Biochemist: The starting design is a 67-residue minibinder against an NlpC/P60 domain-containing protein from Enterobacteriaceae.

The target sequence: MEWNKEAAIRLINARAGTRSQHACARYTREAIAAGGIRLDTTNLAKNYGSLLERAGFVKLWPGETILEGDVIVIQGITANEAGHMAMFNGSFWVSDFRQSKDIYPGPGYRKARPAYQIYRMK

The starting binder: DRALEAAARGLTETEVVRLQGALHFLKLQLEERGLDDDNADMRGVNAAITALDIRAEEIEEEEERRR

Predicted starting complex, target first:
Amino acid sequence: MEWNKEAAIRLINARAGTRSQHACARYTREAIAAGGIRLDTTNLAKNYGSLLERAGFVKLWPGETILEGDVIVIQGITANEAGHMAMFNGSFWVSDFRQSKDIYPGPGYRKARPAYQIYRMK
Amino acid sequence: DRALEAAARGLTETEVVRLQGALHFLKLQLEERGLDDDNADMRGVNAAITALDIRAEEIEEEEERRR
């Protein structure tokens, strides 16, 4: 099964806004589908880790170099229970919007720094 | 919706965090009832979350300028 991460990245870049559209998991899943990989769905972004692994993504070790096509899943903070999911486009983490600062999608996440896991399709 | 952004400009960081939590919880409750982003109430909730996101970004930028 061939992973077309260039197609996935093209779609997620094209759809991304300048700020959250409140649909990070759906946009990221649809980009992965454009790359040829269908994920099962869940209501919460934070629960996508096992679904990514079932589809063939593997967990990265902390500190591994991030590459385009990598997917991050971030747990929820108390004020934001859904969590977050995004794909690395080579320069930025992107979902329904392009993140300008870091892996965390906003100020609340940057202060709380909930746990995250990065996944890669081999 | 401009009114939501204007109202948010007076909020403290603590108030923003509390309101974000309540709105995200409400969004999940509406989704469990089968409503999606095309529903008028969901659009109102999303607009309120966006206004709070904007205010949170302002507070963060102010903090960064003072470091």
């Amino acid at each position: 099964m061939e992973w077309n991460k260039e197609a996935a990245i093209r779609l997620i870049n094209a759809r991304a806004g300048t700020r959250s559209q409140h649909a990070c998991a759906r946009y990221t899943r649809e980009a992965i589908a454009a790359g040829g990989i269908r994920l099962d769905t869940t209501n919460l972004a934070k629960n996508y880790g096992s679904l990514l692994e079932r589809a063939g993504f593997v967990k990265l070790w902390p500190g591994e170099t991030i590459l385009e096509g990598d997917v991050i899943v971030i747990q929820g903070i108390t004020a934001n229970e859904a969590g977050h999911m995004a794909m690395f486009n080579g320069s930025f983490w992107v979902s329904d919007f392009r993140q300008s600062k870091d892996i965390y999608p906003g100020p609340g996440y940057r202060k709380a720094r909930p746990a995250y896991q990065i996944y890669r399709m081999k | 919706d401009r009114a939501l952004e204007a109202a948010a400009r007076g909020l403290t960081e603590t108030e923003v965090v509390r309101l974000q939590g309540a709105l995200h919880f409400l969004k999940l409750q509406l989704e469990e009832r089968g409503l999606d982003d095309d529903n008028a109430d969901m659009r109102g909730v999303n607009a309120a979350i966006t206004a709070l996101d904007i205010r949170a970004e302002e507070i963060e930028e102010e903090e960064e300028r003072r470091r």

How does it sit?

Structural biologist: Every structure and binding effect we discuss is computed, not measured. The binder leans mainly on its third helix, where Asn46, Ile49 and Thr50 gather around the target's His22. Further along, Ala56 rests on the target's Pro107, and a run of glutamates pairs with target arginines and lysines. From helix 2, Glu13 reaches the target's Lys111 and Leu28 its Leu44. Each step is compared with the parent, the best design so far.

Biochemist: What does the replacement A56F do to that helix 3 contact with the target's Pro107?

Structural biologist: It underperforms the parent by a wide margin in silico, with no reliable bound arrangement. A phenyl ring probably cannot fit where a methyl group lies against the proline.

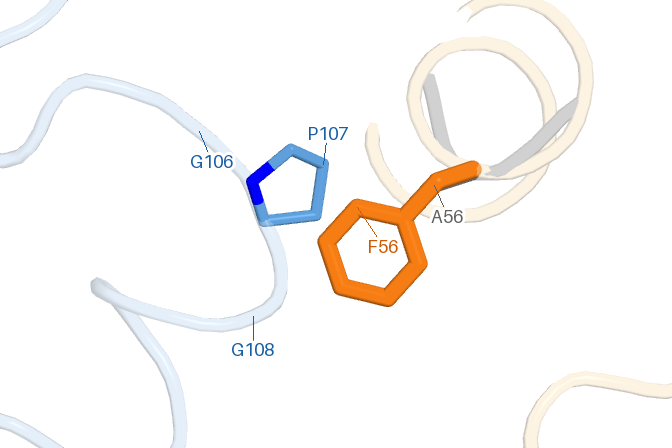
A56F overlaid on the parent's pose, with the old side chain gray, the new one orange, and target Gly106, Pro107 and Gly108 blue. In every panel, a dashed line is a polar contact in that particular model; the discussion ignores those that don't recur across predictions.

Biochemist: And E61D, at a helix 3 position with no lasting target contact?

Structural biologist: The two come out level, so the parent stays. Asp61 forms a salt bridge with the target's Lys101, but the binder's Glu60 and Glu64 already pair with that lysine, so another partner may add little.

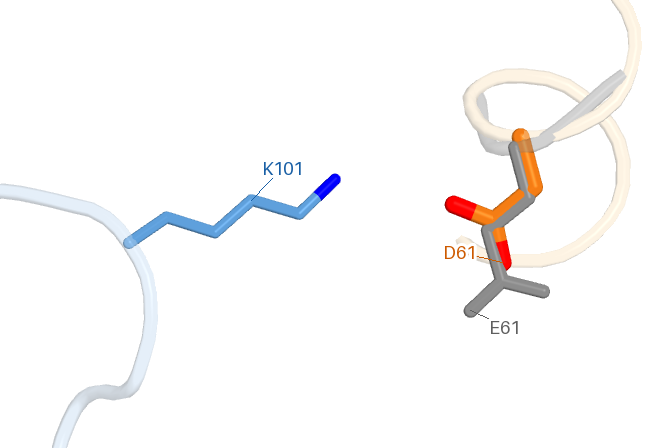
E61D beside the target's Lys101.

Biochemist: What about E60M, E63R and E64Q in helix 3? Glu60 bridges to the target's Lys101 and Arg110 and touches its Pro107, while Glu63 pairs with its Lys111 and Glu64 with its Lys101.

Structural biologist: This set underperforms badly, and the binder cannot be placed with confidence. Removing acids and adding an arginine probably spoils the match to this positive patch, though the individual effects are unresolved.

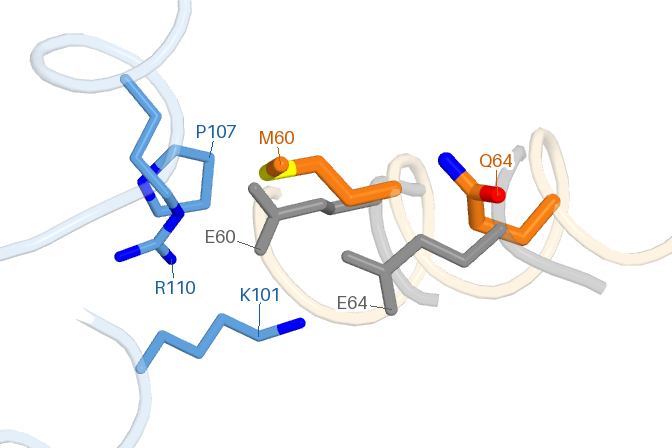
E60M and E64Q on the parent's pose, with target Lys101, Pro107 and Arg110.

Biochemist: Next come Q20E, N46R, T50I and A56V. Gln20 in helix 2 has no regular partner, Asn46 and Thr50 hydrogen-bond to the target's His22, and Ala56 meets its Pro107.

Structural biologist: The variant falls far behind in silico and finds no convincing pose. Disrupted hydrogen bonds at the histidine or a branched valine crowding the proline could be responsible.

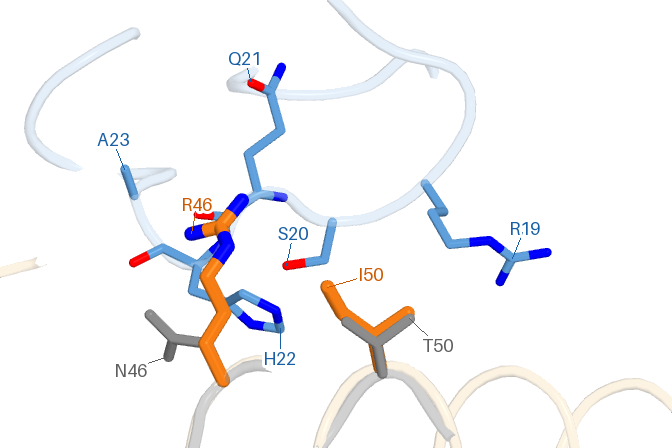
N46R and T50I on the parent's pose, along target Arg19 through Ala23.

Biochemist: How does M42V fare? Met42, in helix 3, makes no consistent contact with the target.

Structural biologist: It outperforms the parent in silico and is carried forward. Val42 makes no such contact either, so the interface does not explain the gain.

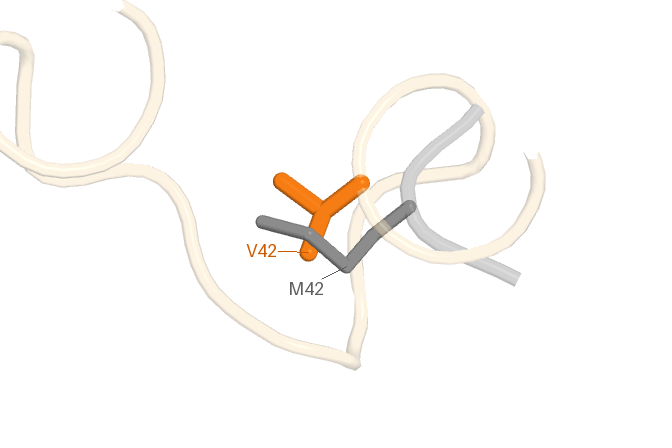
M42V, with no target residue near enough to draw.

Biochemist: Take L28M, E57D, E60R and E64I. Leu28 now lies against the target's Asn80. Glu57 in helix 3 pairs with its Arg19 and touches its Pro107, and Glu60 and Glu64 hold their salt bridges.

Structural biologist: Together they underperform heavily, leaving no trustworthy pose. Arg60 would put positive charge beside the target's Lys101 and Arg110, a plausible cause, although shortening or removing the other acids may also matter.

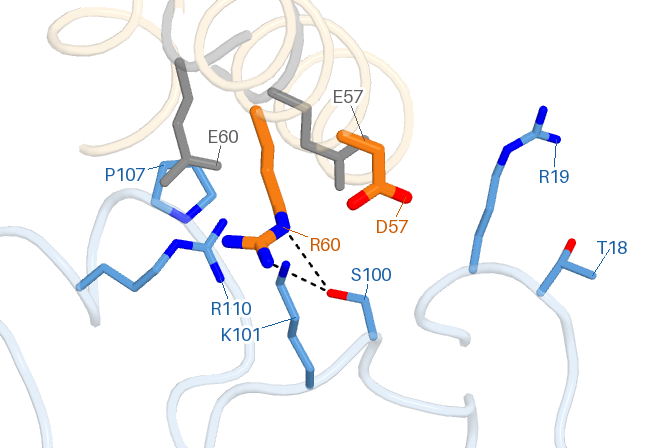
E60R and E57D near target Arg19, Lys101, Pro107 and Arg110.

Biochemist: What of Q20A, F25A and T50D? Gln20 still lacks a partner, Phe25 in helix 2 rests on the target's Asn80, and Thr50 hydrogen-bonds to its His22.

Structural biologist: This combination outperforms in silico and becomes the parent. Ala20 has no steady contact, Ala25 still meets Asn80, and Asp50 keeps the bond to His22. The binder's Lys27 gains a hydrogen bond to that histidine, and Asn46 trades its backbone hydrogen bond there for another kind. The richer polar network may help, as may the helix-favoring alanines, but this step cannot separate them.

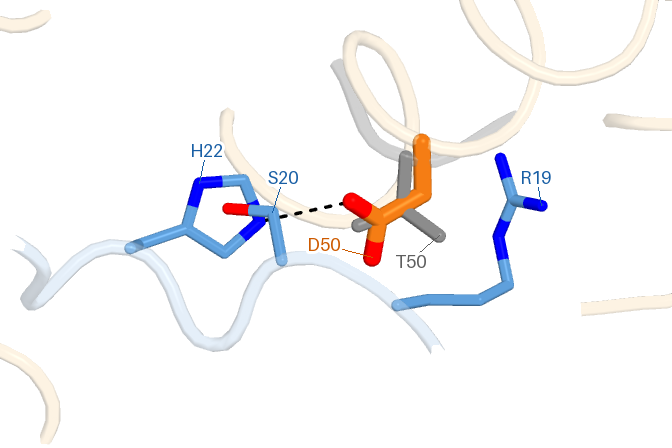
T50D with target Arg19, Ser20 and His22.

Biochemist: Then D53Y, I54V, E57R and E64D, all in helix 3? Asp53 grazes the target's Arg19, Ile54 lies against it and Glu57 pairs with it, while Glu64 bridges to the target's Lys101.

Structural biologist: The computed result is far poorer, with no dependable placement. I suspect repulsion between the new Arg57 and the target's Arg19, though the bulky tyrosine and the shortened side chains could contribute.

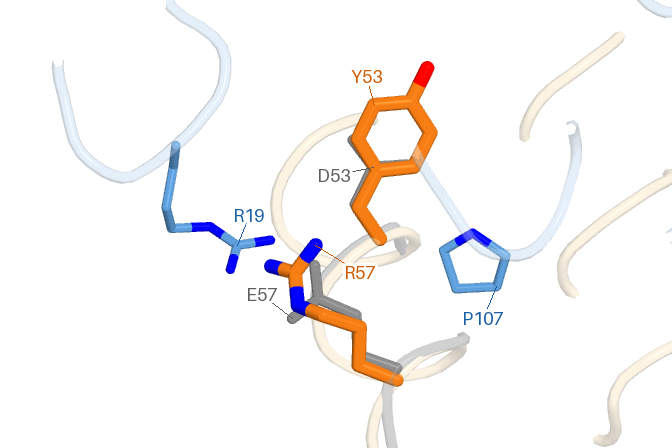
D53Y and E57R on the parent's pose, beside target Arg19 and Pro107.

Biochemist: What happens with G44A? That helix 3 glycine has no stable target contact.

Structural biologist: It roughly ties with the parent and is not kept. Ala44 gains no contact, and any helix stabilization from alanine is apparently too small to show.

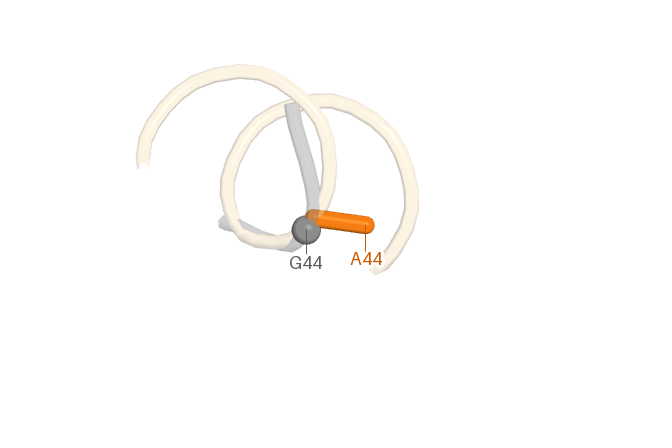
G44A, with no target residue within drawing distance.

Biochemist: Consider G21E, I54S and E63R. Gly21 in helix 2 brushes the target's Glu81, Ile54 leans on its Arg19, and Glu63 pairs with its Lys111.

Structural biologist: In silico, it underperforms severely. Glu21 settles against the target's Thr78 and Glu13 adds packing against Lys111, but Ser54 and Arg63 lose their partners, and Glu57 loses its salt bridge to Arg19. Isoleucine may help hold that arginine in position, although the accompanying replacements leave this uncertain.

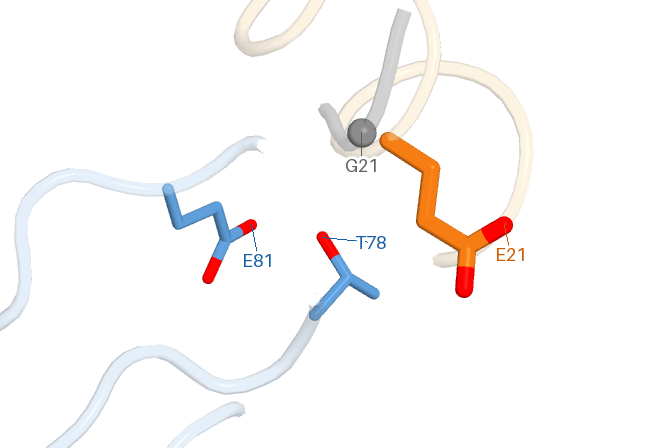
G21E with target Thr78 and Glu81.

Biochemist: And H24Q, A56I and E60D? His24 in helix 2 contacts the target's Glu81. Ala56 and Glu60 both meet its Pro107, with Glu60 also bridging its Lys101 and Arg110.

Structural biologist: They underperform by a large margin, and no clear binding mode emerges. Extra bulk against the proline and a shorter acid nearby could both hinder helix 3 from seating.

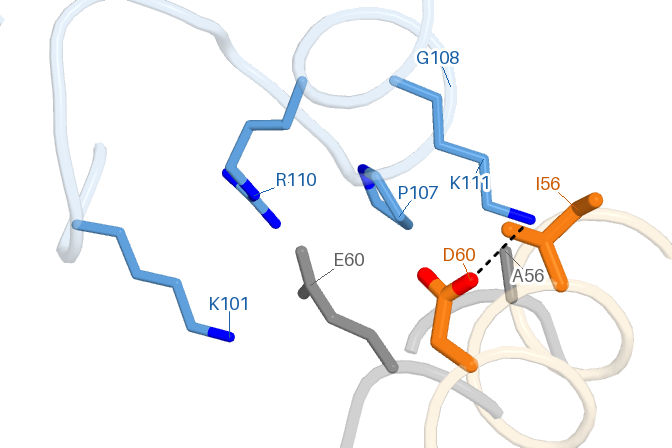
E60D and A56I near target Lys101, Pro107, Arg110 and Lys111.

Biochemist: Lys27 in helix 2 hydrogen-bonds to the target's His22. What does K27R do?

Structural biologist: Performance is essentially unchanged, and lysine stays. Arg27 lies against the histidine instead, and the binder's Asn46 also loses its hydrogen bond there. Perhaps the packing compensates, or those bonds contribute little.

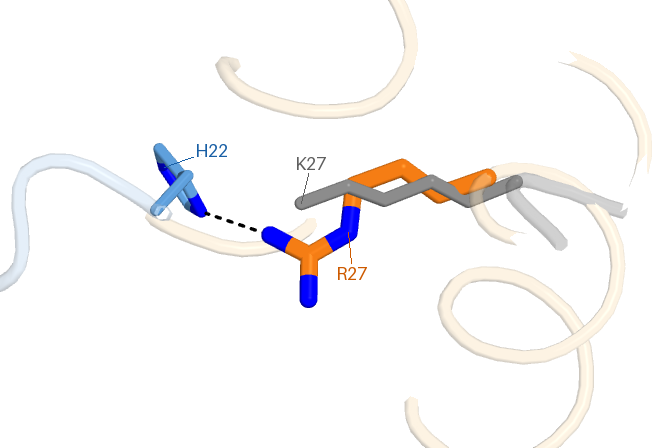
K27R beside the target's His22.

Biochemist: How about A25N, A56V and E57A? Ala25 touches the target's Asn80, Ala56 its Pro107, and Glu57 both that proline and its Arg19.

Structural biologist: This step underperforms greatly, without a credible pose. Alanine at 57 cannot form a salt bridge, and position 56 is enlarged again. Every larger residue tried there accompanies a steep drop, suggesting a tight space, though only phenylalanine is tested alone.

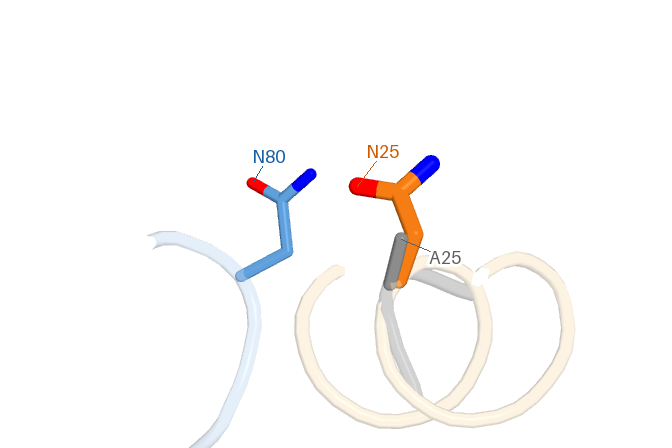
A25N on the parent's pose, beside the target's Asn80.

Biochemist: What about E60D alone, at the glutamate touching the target's Lys101, Arg110 and Pro107?

Structural biologist: It underperforms the parent in silico. Asp60 keeps those contacts, but the binder shifts. Its Glu13, Val17 and Ala20 gain packing against the target's Lys111, Thr78 and Ala79, respectively. Meanwhile, His24 and Ala25 lose their packing against the target's Glu81 and Asn80, and Lys27 its bond to His22. Aspartate is one methylene shorter, so the binder probably moves to preserve the salt bridges, disturbing helix 2.

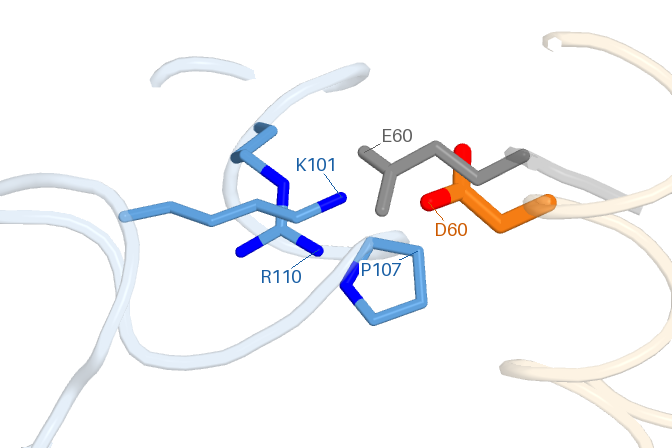
E60D with target Lys101, Pro107 and Arg110.

Biochemist: Now V17T, G21A, E31H and E32N, in helix 2. Gly21 skims the target's Glu81, and the others have no persistent contacts.

Structural biologist: The set outperforms the parent in silico, and all four are carried forward. Ala21 lightly brushes the target's Thr78 and Glu81, while the rest remain unengaged. Alanine may steady the helix, but the contacts do not explain the gain or single out a replacement.

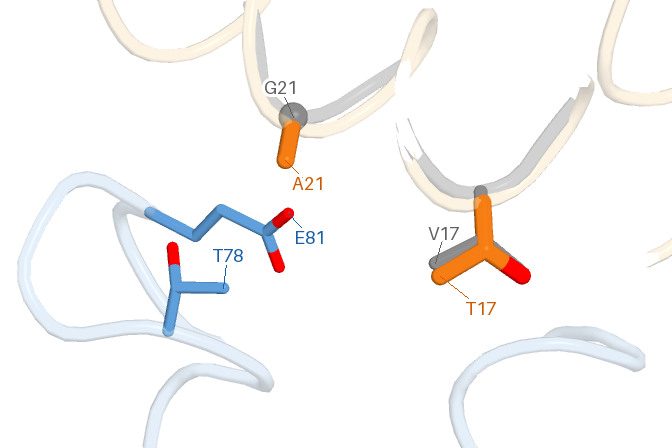
G21A and V17T near target Thr78 and Glu81.

Biochemist: What follows from E13K, A20G, D37G and E60S? Glu13 pairs with the target's Lys111, Ala20 has no steady partner, Asp37 in a loop grazes the target's His22, and Glu60 bridges its Lys101 and Arg110.

Structural biologist: The variant underperforms sharply, and its position on the target is uncertain. Reversing one charge and removing another likely costs salt bridges, and the glycines may loosen the fold.

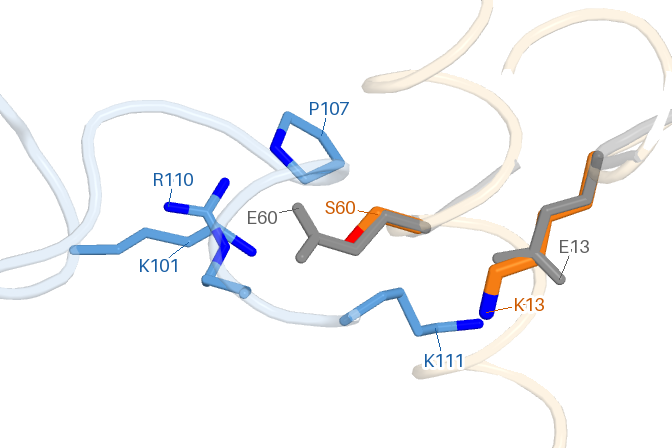
E60S and E13K on the parent's pose, with target Lys101, Pro107, Arg110 and Lys111.

Biochemist: And D50T, restoring threonine where Asp50 hydrogen-bonds to the target's His22?

Structural biologist: It performs on a par with the parent, so Asp50 remains. Thr50 makes the bond too, and Asn46 returns to its backbone hydrogen bond with the histidine. Either small polar residue seems to serve, hinting that the earlier gain owes more to Q20A, F25A or both.

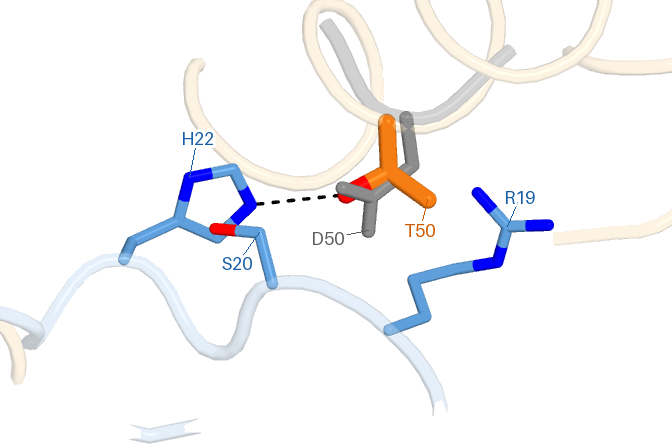
D50T with target Arg19, Ser20 and His22.

Biochemist: Which design is best overall?

Structural biologist: The one carrying V17T, Q20A, G21A, F25A, E31H, E32N, M42V and T50D. It far outperforms the start in silico, with a confidently predicted interface.

Its sequence: DRALEAAARGLTETEVTRLAAALHALKLQLHNRGLDDDNADVRGVNAAIDALDIRAEEIEEEEERRR

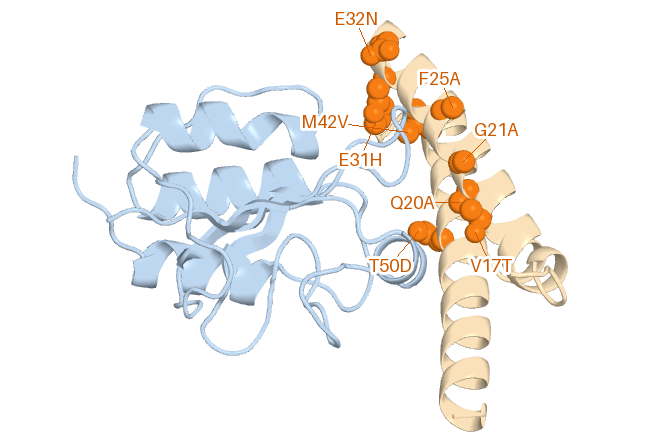
The whole final complex, with the target pale blue, the binder pale orange, and side chains that differ from the start as orange spheres.

Biochemist: So what does this target want from a binder?

Structural biologist: The predictions favor acids facing its basic residues: binder Glu57 for target Arg19, Glu60 for Lys101 and Arg110, Glu64 for Lys101, and Glu13 and Glu63 for Lys111. Position 60 prefers glutamate's reach, while evidence for the others comes from combined replacements. They also favor a small Ala56 against the target's Pro107, a hydrophobic Ile54 along its Arg19, and Asn46, Ile49 and a small hydrogen-bonding residue at 50 around its His22. In helix 2, His24, Ala25 and Leu28 cover the target's Asn80 and Glu81, and alanines at 20 and 21 accompany gains. For predicted binding, avoid bulk at 56, a shorter acid at 60, and neutralizing or reversing the acidic face.